Engineer: The target is a bacterial DUF7660 domain-containing protein.

Target sequence: MDLNDTGAVKNREDLAAYVRALAEESATPPDYWENVDLPRYLEAMSSWIGSMDGWARNQGRELPEQPTWSLVADILRAACVYE

Starting minibinder: ETAAERIIRKARKIAKAIEEEPHLTAKHRAKLLNYALGEGAYQKIIKEVKDEKEKKLARELWNEIMELVSKADELSKEEFVKKLEEILDKYEKQ

This is the structural model for those sequences.
């Protein structure tokens, strides 16, 4: 599974596979990961969730009232690179 | 580290990620930059900056990056990375 193709995550099984792949990448994180430990990753996730309406608007989109499976993948991926 | 320097550092990491990911579409390249440097991230970077010259430089740099992101669908991966690096090099020399 391509970790940047979060739009391909469409159901519970896809998300589980996505998180497994993310866990594998986190064991030897590429240099572009900003958040390489659990406290930093969770803090980044929290901060990005709080501002993700801006991210959606930058793409001409509105956030759904309920998260889709792919939106959960977006949150997880953004937390890797958001400071 | 100035705001512009911080934007450059973040963008260079993403450029490297783009080069290392052979399957990224133009949409996905834009997506990575929007995760890291979208409006929310930009506002956070400049929030505490008081120097007007620093703010102006950061704004100009950020605008160029976002303009490039808006054209991602028109460019190959190699063209996109090359143009991004050119923008970053221009502002790093200032």
């Amino acid at each position: 599974m391509d970790l940047n193709d979060t739009g391909a995550v469409k159901n519970r099984e896809d998300l589980a596979a996505y998180v497994r792949a993310l866990a594998e990448e986190s064991a030897t994180p590429p240099d572009y990961w900003e958040n390489v430990d659990l406290p930093r990753y969770l803090e980044a996730m929290s901060s990005w969730i709080g501002s993700m309406d801006g991210w959606a608007r930058n793409q001409g989109r509105e956030l759904p009232e309920q998260p889709t499976w792919s939106l959960v993948a977006d949150i997880l991926r953004a937390a890797c690179v958001y400071e | 580290e100035t705001a512009a320097e911080r934007i450059i550092r973040k963008a260079r990491k993403i450029a490297k990620a783009i080069e290392e990911e052979p399957h990224l579409t133009a949409k996905h390249r834009a997506k990575l930059l929007n995760y890291a440097l979208g409006e929310g991230a930009y506002q956070k970077i400049i929030k505490e900056v008081k120097d007007e010259k620093e703010k102006k430089l950061a704004r100009e740099l950020w605008n160029e990056i976002m303009e490039l992101v808006s054209k991602a669908d028109e460019l190959s991966k190699e063209e996109f990375v090359k143009k991004l690096e050119e923008i970053l090099d221009k502002y790093e020399k200032q």

Analyst: The complexes are computed models, and the binding outcomes drawn from them are predictions, not measurements.

Engineer: The first design makes H23N, L24F, H28G and Q43E in the binder. H23 grazes target D2, L24 rests on target N4, H28 packs against target N4 and D5 and hydrogen-bonds to D5, and Q43 has no lasting contact. Is binding lost?

Analyst: No, the predicted gain is large, and this becomes the running best. N23, F24 and G28 only brush the target, but binder T25 gains a backbone hydrogen bond to target D2, binder I14 meets target Y32, and binder K10 pairs with target E34. Removing bulk at 28 may allow closer seating, though no single substitution can be credited.

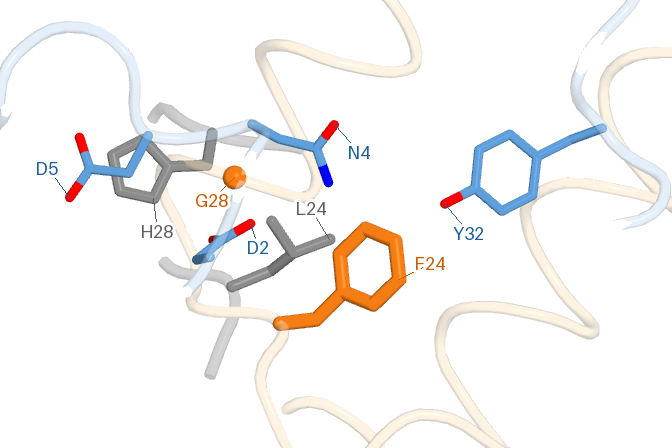
H28G and L24F near target D2, N4, D5 and Y32, with old side chains gray, new ones orange and target residues blue. In every panel, a dashed line is a polar contact in that particular model; only those that persist from model to model count as bonds in the text.

Engineer: Binder Y35 packs against target W48, W55, D74, R77 and A78 and hydrogen-bonds to T6 and D74, while binder E39 grazes target N58. Do Y35D and E39D help or hurt?

Analyst: They hurt predicted binding. D39 touches target N58, but D35 keeps only A78. Probably a short acid suits this largely hydrophobic patch poorly.

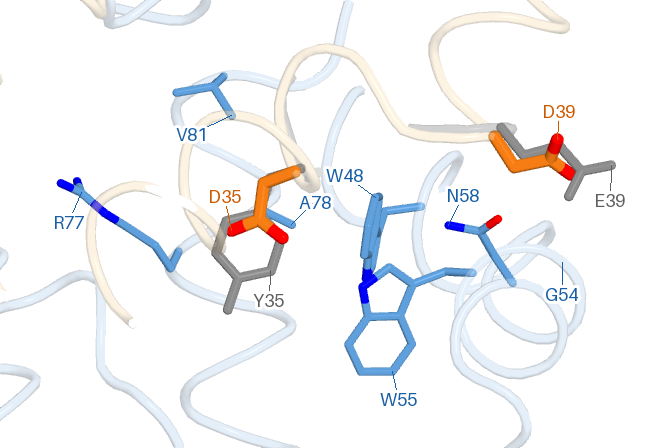
Y35D and E39D near target W48, W55, N58 and A78.

Engineer: Binder K10 forms a salt bridge with target E34 and a hydrogen bond to the V81 backbone. Would K10M bind better or worse than the running best?

Analyst: Worse, by prediction. Methionine lies against target E83 but makes neither polar link, suggesting that this acidic area favors a positive charge.

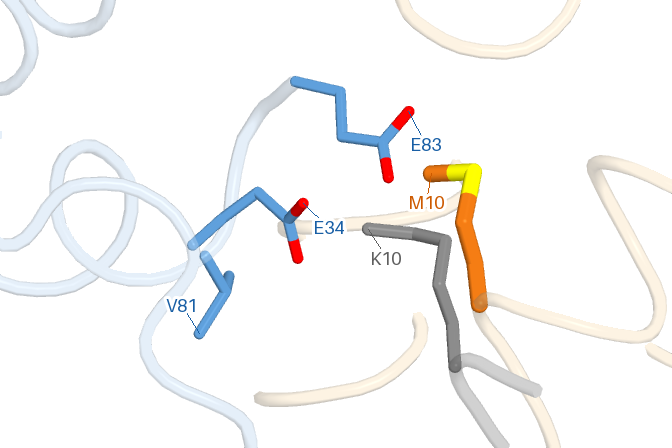
K10M near target E34, V81 and E83.

Engineer: Binder G40 just reaches target Y82. Is binding lost with G40A?

Analyst: No, predicted binding improves, and G40A is carried forward. Alanine packs against Y82, so its methyl probably fills a small gap, and it may also steady the binder's third helix.

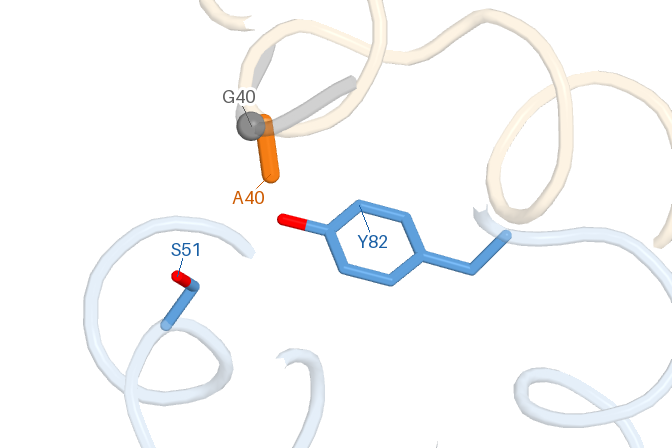
G40A near target S51 and Y82.

Engineer: Binder R9 skims target E34, and binder Y35 occupies the patch around target W48 and W55. Does R9L with Y35D help or hurt?

Analyst: It hurts badly in the model. L9 has no steady partner, D35 holds only target A78, and binder T25 lets go of target D2. Losing the ring is a likely cause, though R9L may contribute.

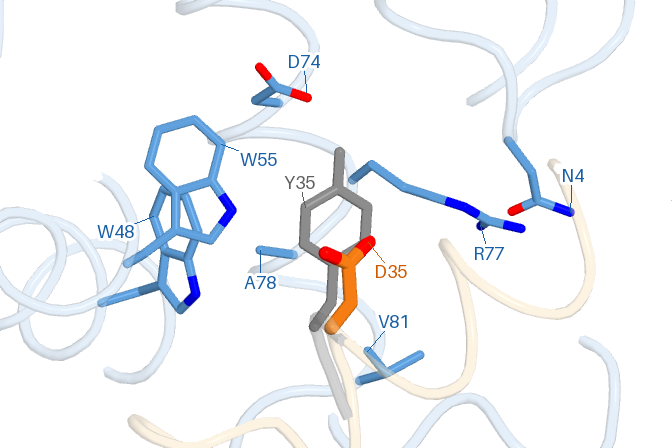
Y35D near target W48, W55, D74 and A78.

Engineer: Binder K10 now bridges target E34 and E83, binder E21 sits near like-charged target E25, binder N34 grazes target W55, and binder E39 hydrogen-bonds to target N58. Would K10F, E21G, N34D and E39Y together bind better or worse?

Analyst: Far worse, the prediction says. D34 hydrogen-bonds to target W55 and Q59, and Y39 lies against target G54 and N58. But F10 merely packs against target E83, and binder K13 and I14 leave target Y32. Those losses plausibly outweigh the gains.

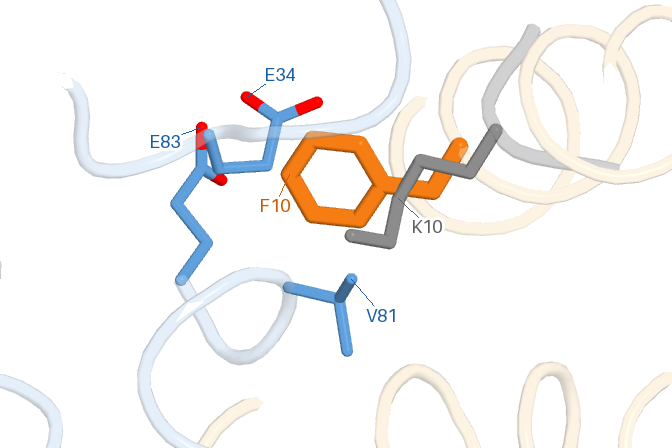
K10F near target E34, V81 and E83.

Engineer: Binder A17 rests on target Y32, and binder G28 brushes target D2, N4 and D5. Is binding lost with A17R and G28A?

Analyst: Yes, predicted binding falls sharply. R17 gains a salt bridge to target E25 and A28 meets target N4, yet binder K10, I14 and T25 lose links to target E34, Y32 and D2, respectively. Extra bulk at either site may disturb the fit.

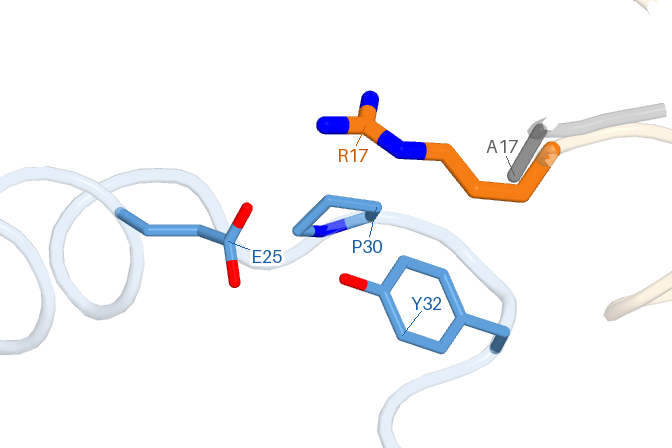
A17R near target E25, P30 and Y32.

Engineer: Binder Y35 spans the target's tryptophan patch and hydrogen-bonds to T6 and D74. Does Y35H alone help or hurt?

Analyst: It hurts, as computed. Histidine keeps most partners but loses target W55 and T6, and binder A40 slips off target Y82. The smaller, more polar ring probably covers the patch less well.

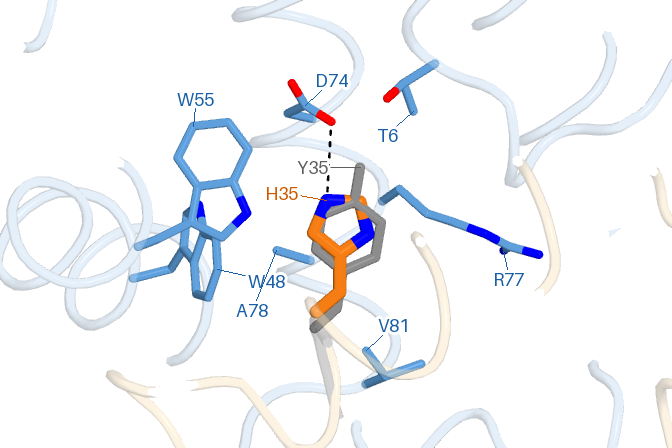
Y35H near target T6, W48, W55 and D74.

Engineer: With that same tyrosine in place and binder A40 against target Y82, would Y35F plus A40S bind better or worse?

Analyst: Better, by prediction, and both join the running best. F35 retains the ring's packing without its hydrogen bonds, so the hydroxyl looks dispensable. S40 still packs against target Y82 and adds a hydrogen bond to it. Either could supply the gain.

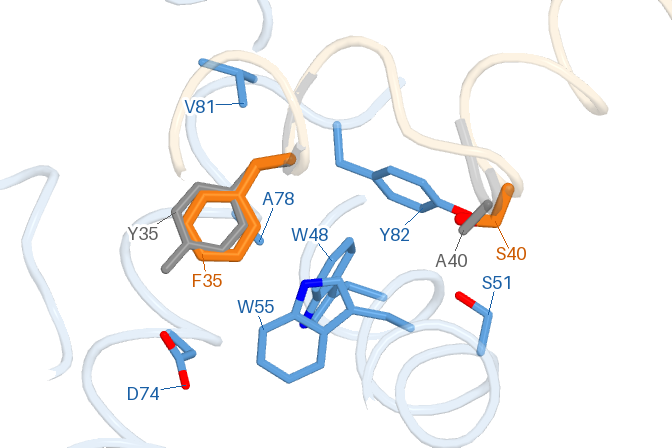
Y35F and A40S near target W48, W55, D74 and Y82.

Engineer: Binder R59 and N63, in the fourth helix, have no lasting target contact. Is binding lost with R59E and N63K?

Analyst: No, predicted binding is preserved, presumably because the replacements also stay clear of the target. The running best is unchanged.

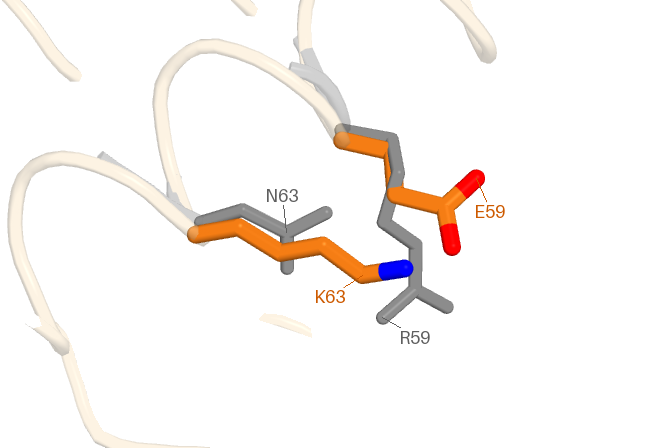
R59E and N63K, with no target residue close enough to draw.

Engineer: Binder F24 rests on target N4, binder K27 grazes target D5, binder F35 covers the tryptophan patch, and binder E39 hydrogen-bonds to target N58. Do F24Y, K27F, F35W and E39M help or hurt?

Analyst: They hurt in the model. Y24 adds a hydrogen bond to target Y32, but F27 finds no partner and M39 loses the N58 bond. W35 reaches target N4 and T6 while leaving W55. Tryptophan may be too large here, though its effect is not isolated.

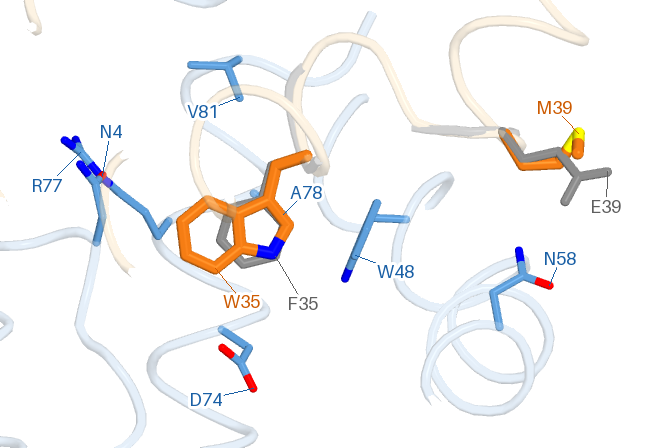
F35W and E39M near target N4, W48, N58 and D74.

Engineer: Binder K10 bridges target E34 and E83, binder E21 skims target P30 and Y32, binder G28 brushes the target's N-terminal loop, and binder L32 packs against target N4, Y32 and V81. Would K10P, E21D, G28P and L32F bind better or worse?

Analyst: Much worse, as predicted. P10 loses both salt bridges and D21 approaches like-charged target D2, while P28 meets target N4 and D5 and F32 keeps leucine's partners. Both prolines fall in helices and may distort them.

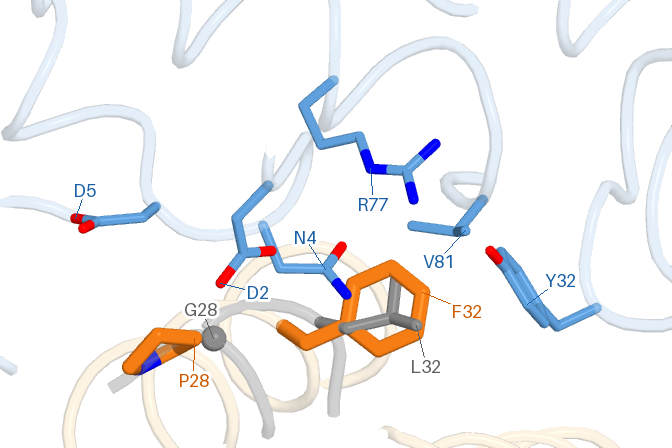
L32F and G28P near target N4, D5, Y32 and V81.

Engineer: Binder F24 lies against target N4, and binder F35 on the tryptophan patch. Is binding lost with F24E and F35Y?

Analyst: Yes, predicted binding declines. Y35 regains its hydrogen bond to target D74. E24 bonds to target N4 but sits near acidic D2, which binder T25 releases. Charge repulsion is a plausible cause, although the return to tyrosine may matter too.

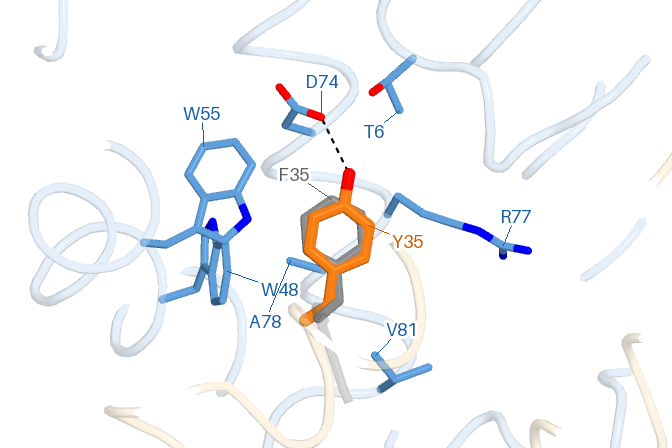
F35Y near target W48, W55, D74 and R77.

Engineer: Binder K83, in the fifth helix, makes no steady target contact. Does K83R help or hurt?

Analyst: Neither, by prediction, so it is not kept. Arginine preserves the charge and likewise finds no partner, which probably explains the tie.

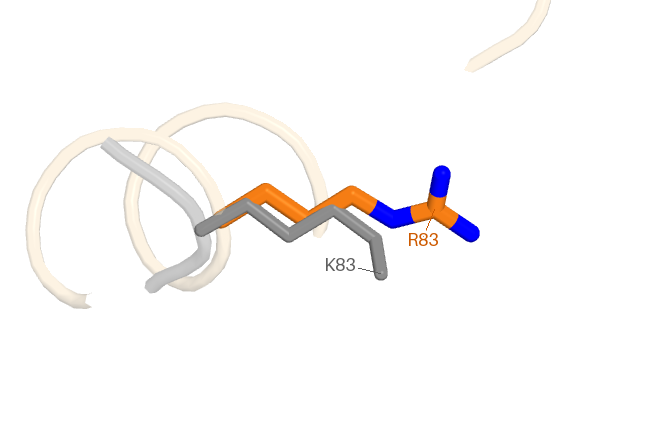
K83R, with no target residue close enough to draw.

Engineer: Binder F35 covers the tryptophan patch, while binder K44 packs against target Y82 and E83 and hydrogen-bonds to S47 and the E83 backbone. Would F35R with K44W bind better or worse?

Analyst: Far worse in the model. R35 forms a salt bridge with target D74 and a hydrogen bond to T6, but binder K31 loses those same links, so arginine seems to displace an existing partner. Packing against target W55 disappears too, and W44 only grazes Y82.

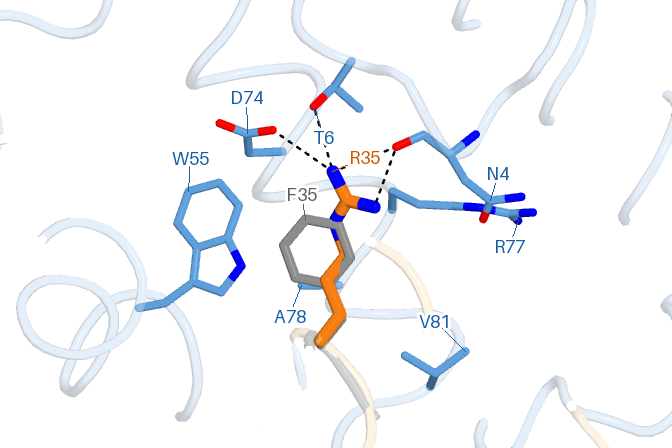
F35R near target N4, T6, W55 and D74.

Engineer: Binder K13 packs against target D31 and Y32, and binder F35 against the tryptophan patch. Is binding lost with K13N and F35E?

Analyst: Yes, the predicted loss is large. N13 keeps both partners and bonds to the D31 backbone, but E35 retains only target W48 and A78, and binder T25 leaves target D2. An acid replacing the ring is again the likelier cause.

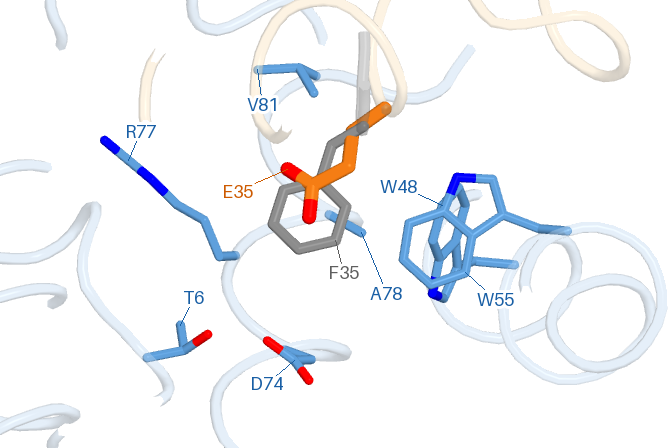
F35E near target W48, W55, D74 and A78.

Engineer: Binder F24 touches target N4, and binder E39 hydrogen-bonds to target N58. Do F24R and E39N help or hurt?

Analyst: They hurt predicted binding greatly. R24 lands near positively charged target R77, N39 touches N58 without the bond, and binder S40 and K44 lose hydrogen bonds to target Y82 and S47. Repulsion at 24 may shift the binder.

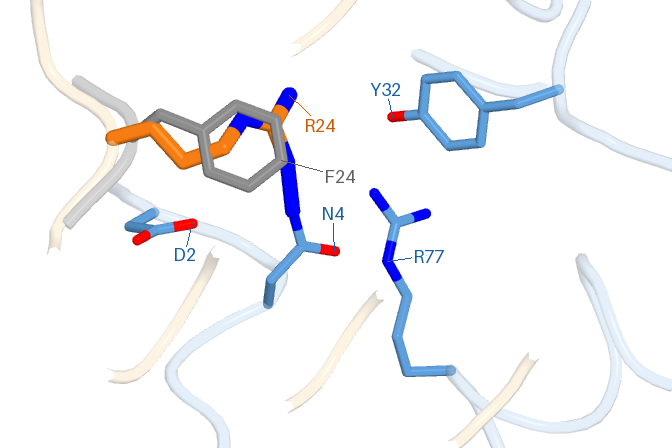
F24R near target D2, N4, Y32 and R77.

Engineer: Binder A17 rests on target Y32, binder N23 skims target M1 and D2, binder F35 covers the tryptophan patch, and binder K44 holds target S47, Y82 and E83. Would A17M, N23H, F35Y and K44E bind better or worse?

Analyst: Far worse, by prediction. The binder cannot be placed reliably, so contacts offer no explanation. Crowding at 17 or an acid near target E83 are only possibilities.

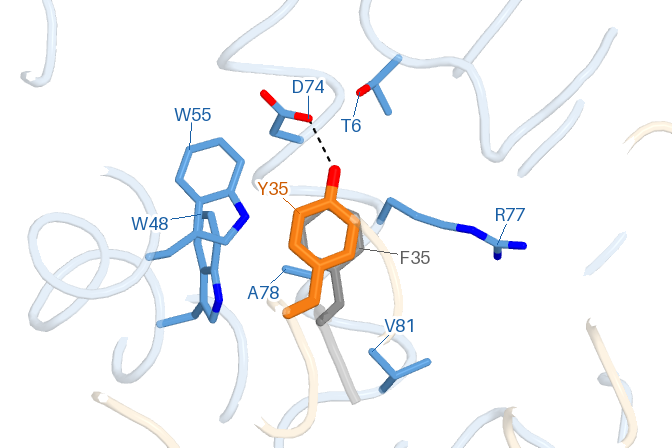
F35Y with target T6, W48, W55 and D74.

Engineer: Which design is best overall?

Analyst: The one carrying H23N, L24F, H28G, Y35F, G40S and Q43E. It is predicted to bind far better than the start, with a confidently modelled interface.

Final sequence: ETAAERIIRKARKIAKAIEEEPNFTAKGRAKLLNFALGESAYEKIIKEVKDEKEKKLARELWNEIMELVSKADELSKEEFVKKLEEILDKYEKQ

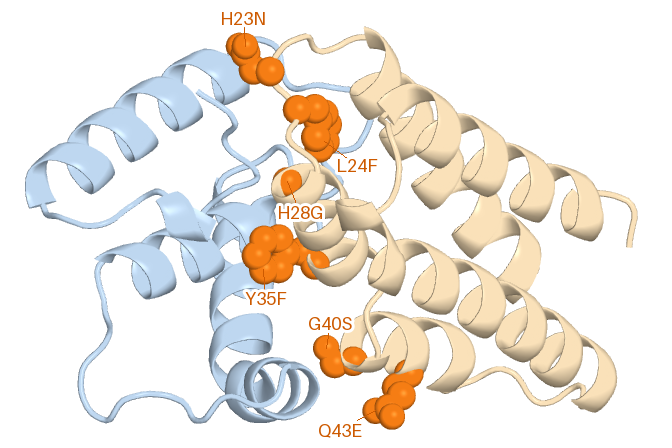
The final complex, with the target pale blue, the binder pale orange and side chains that differ from the start as orange spheres.

Engineer: What does this target want from a binder?

Analyst: The predictions favor a phenyl ring at binder position 35, covering target W48, W55, D74, R77 and A78. Around it they favor binder lysines: K10 for target E34 and E83, K31 for target T6 and D74, and K44 for target S47, Y82 and E83. Alanine or serine at binder 40 suits target Y82, and binder I14, A17 and L32 offer nonpolar surface to target Y32. Binder F24 and G28 accompany a fit in which binder T25 hydrogen-bonds to target D2.

They disfavor histidine at 35 and losing the lysine at 10. Judging only from combined substitutions, they also disfavor charge at 24 or 35, replacing K44, added bulk at 17 or 28, and prolines in the contacting helices.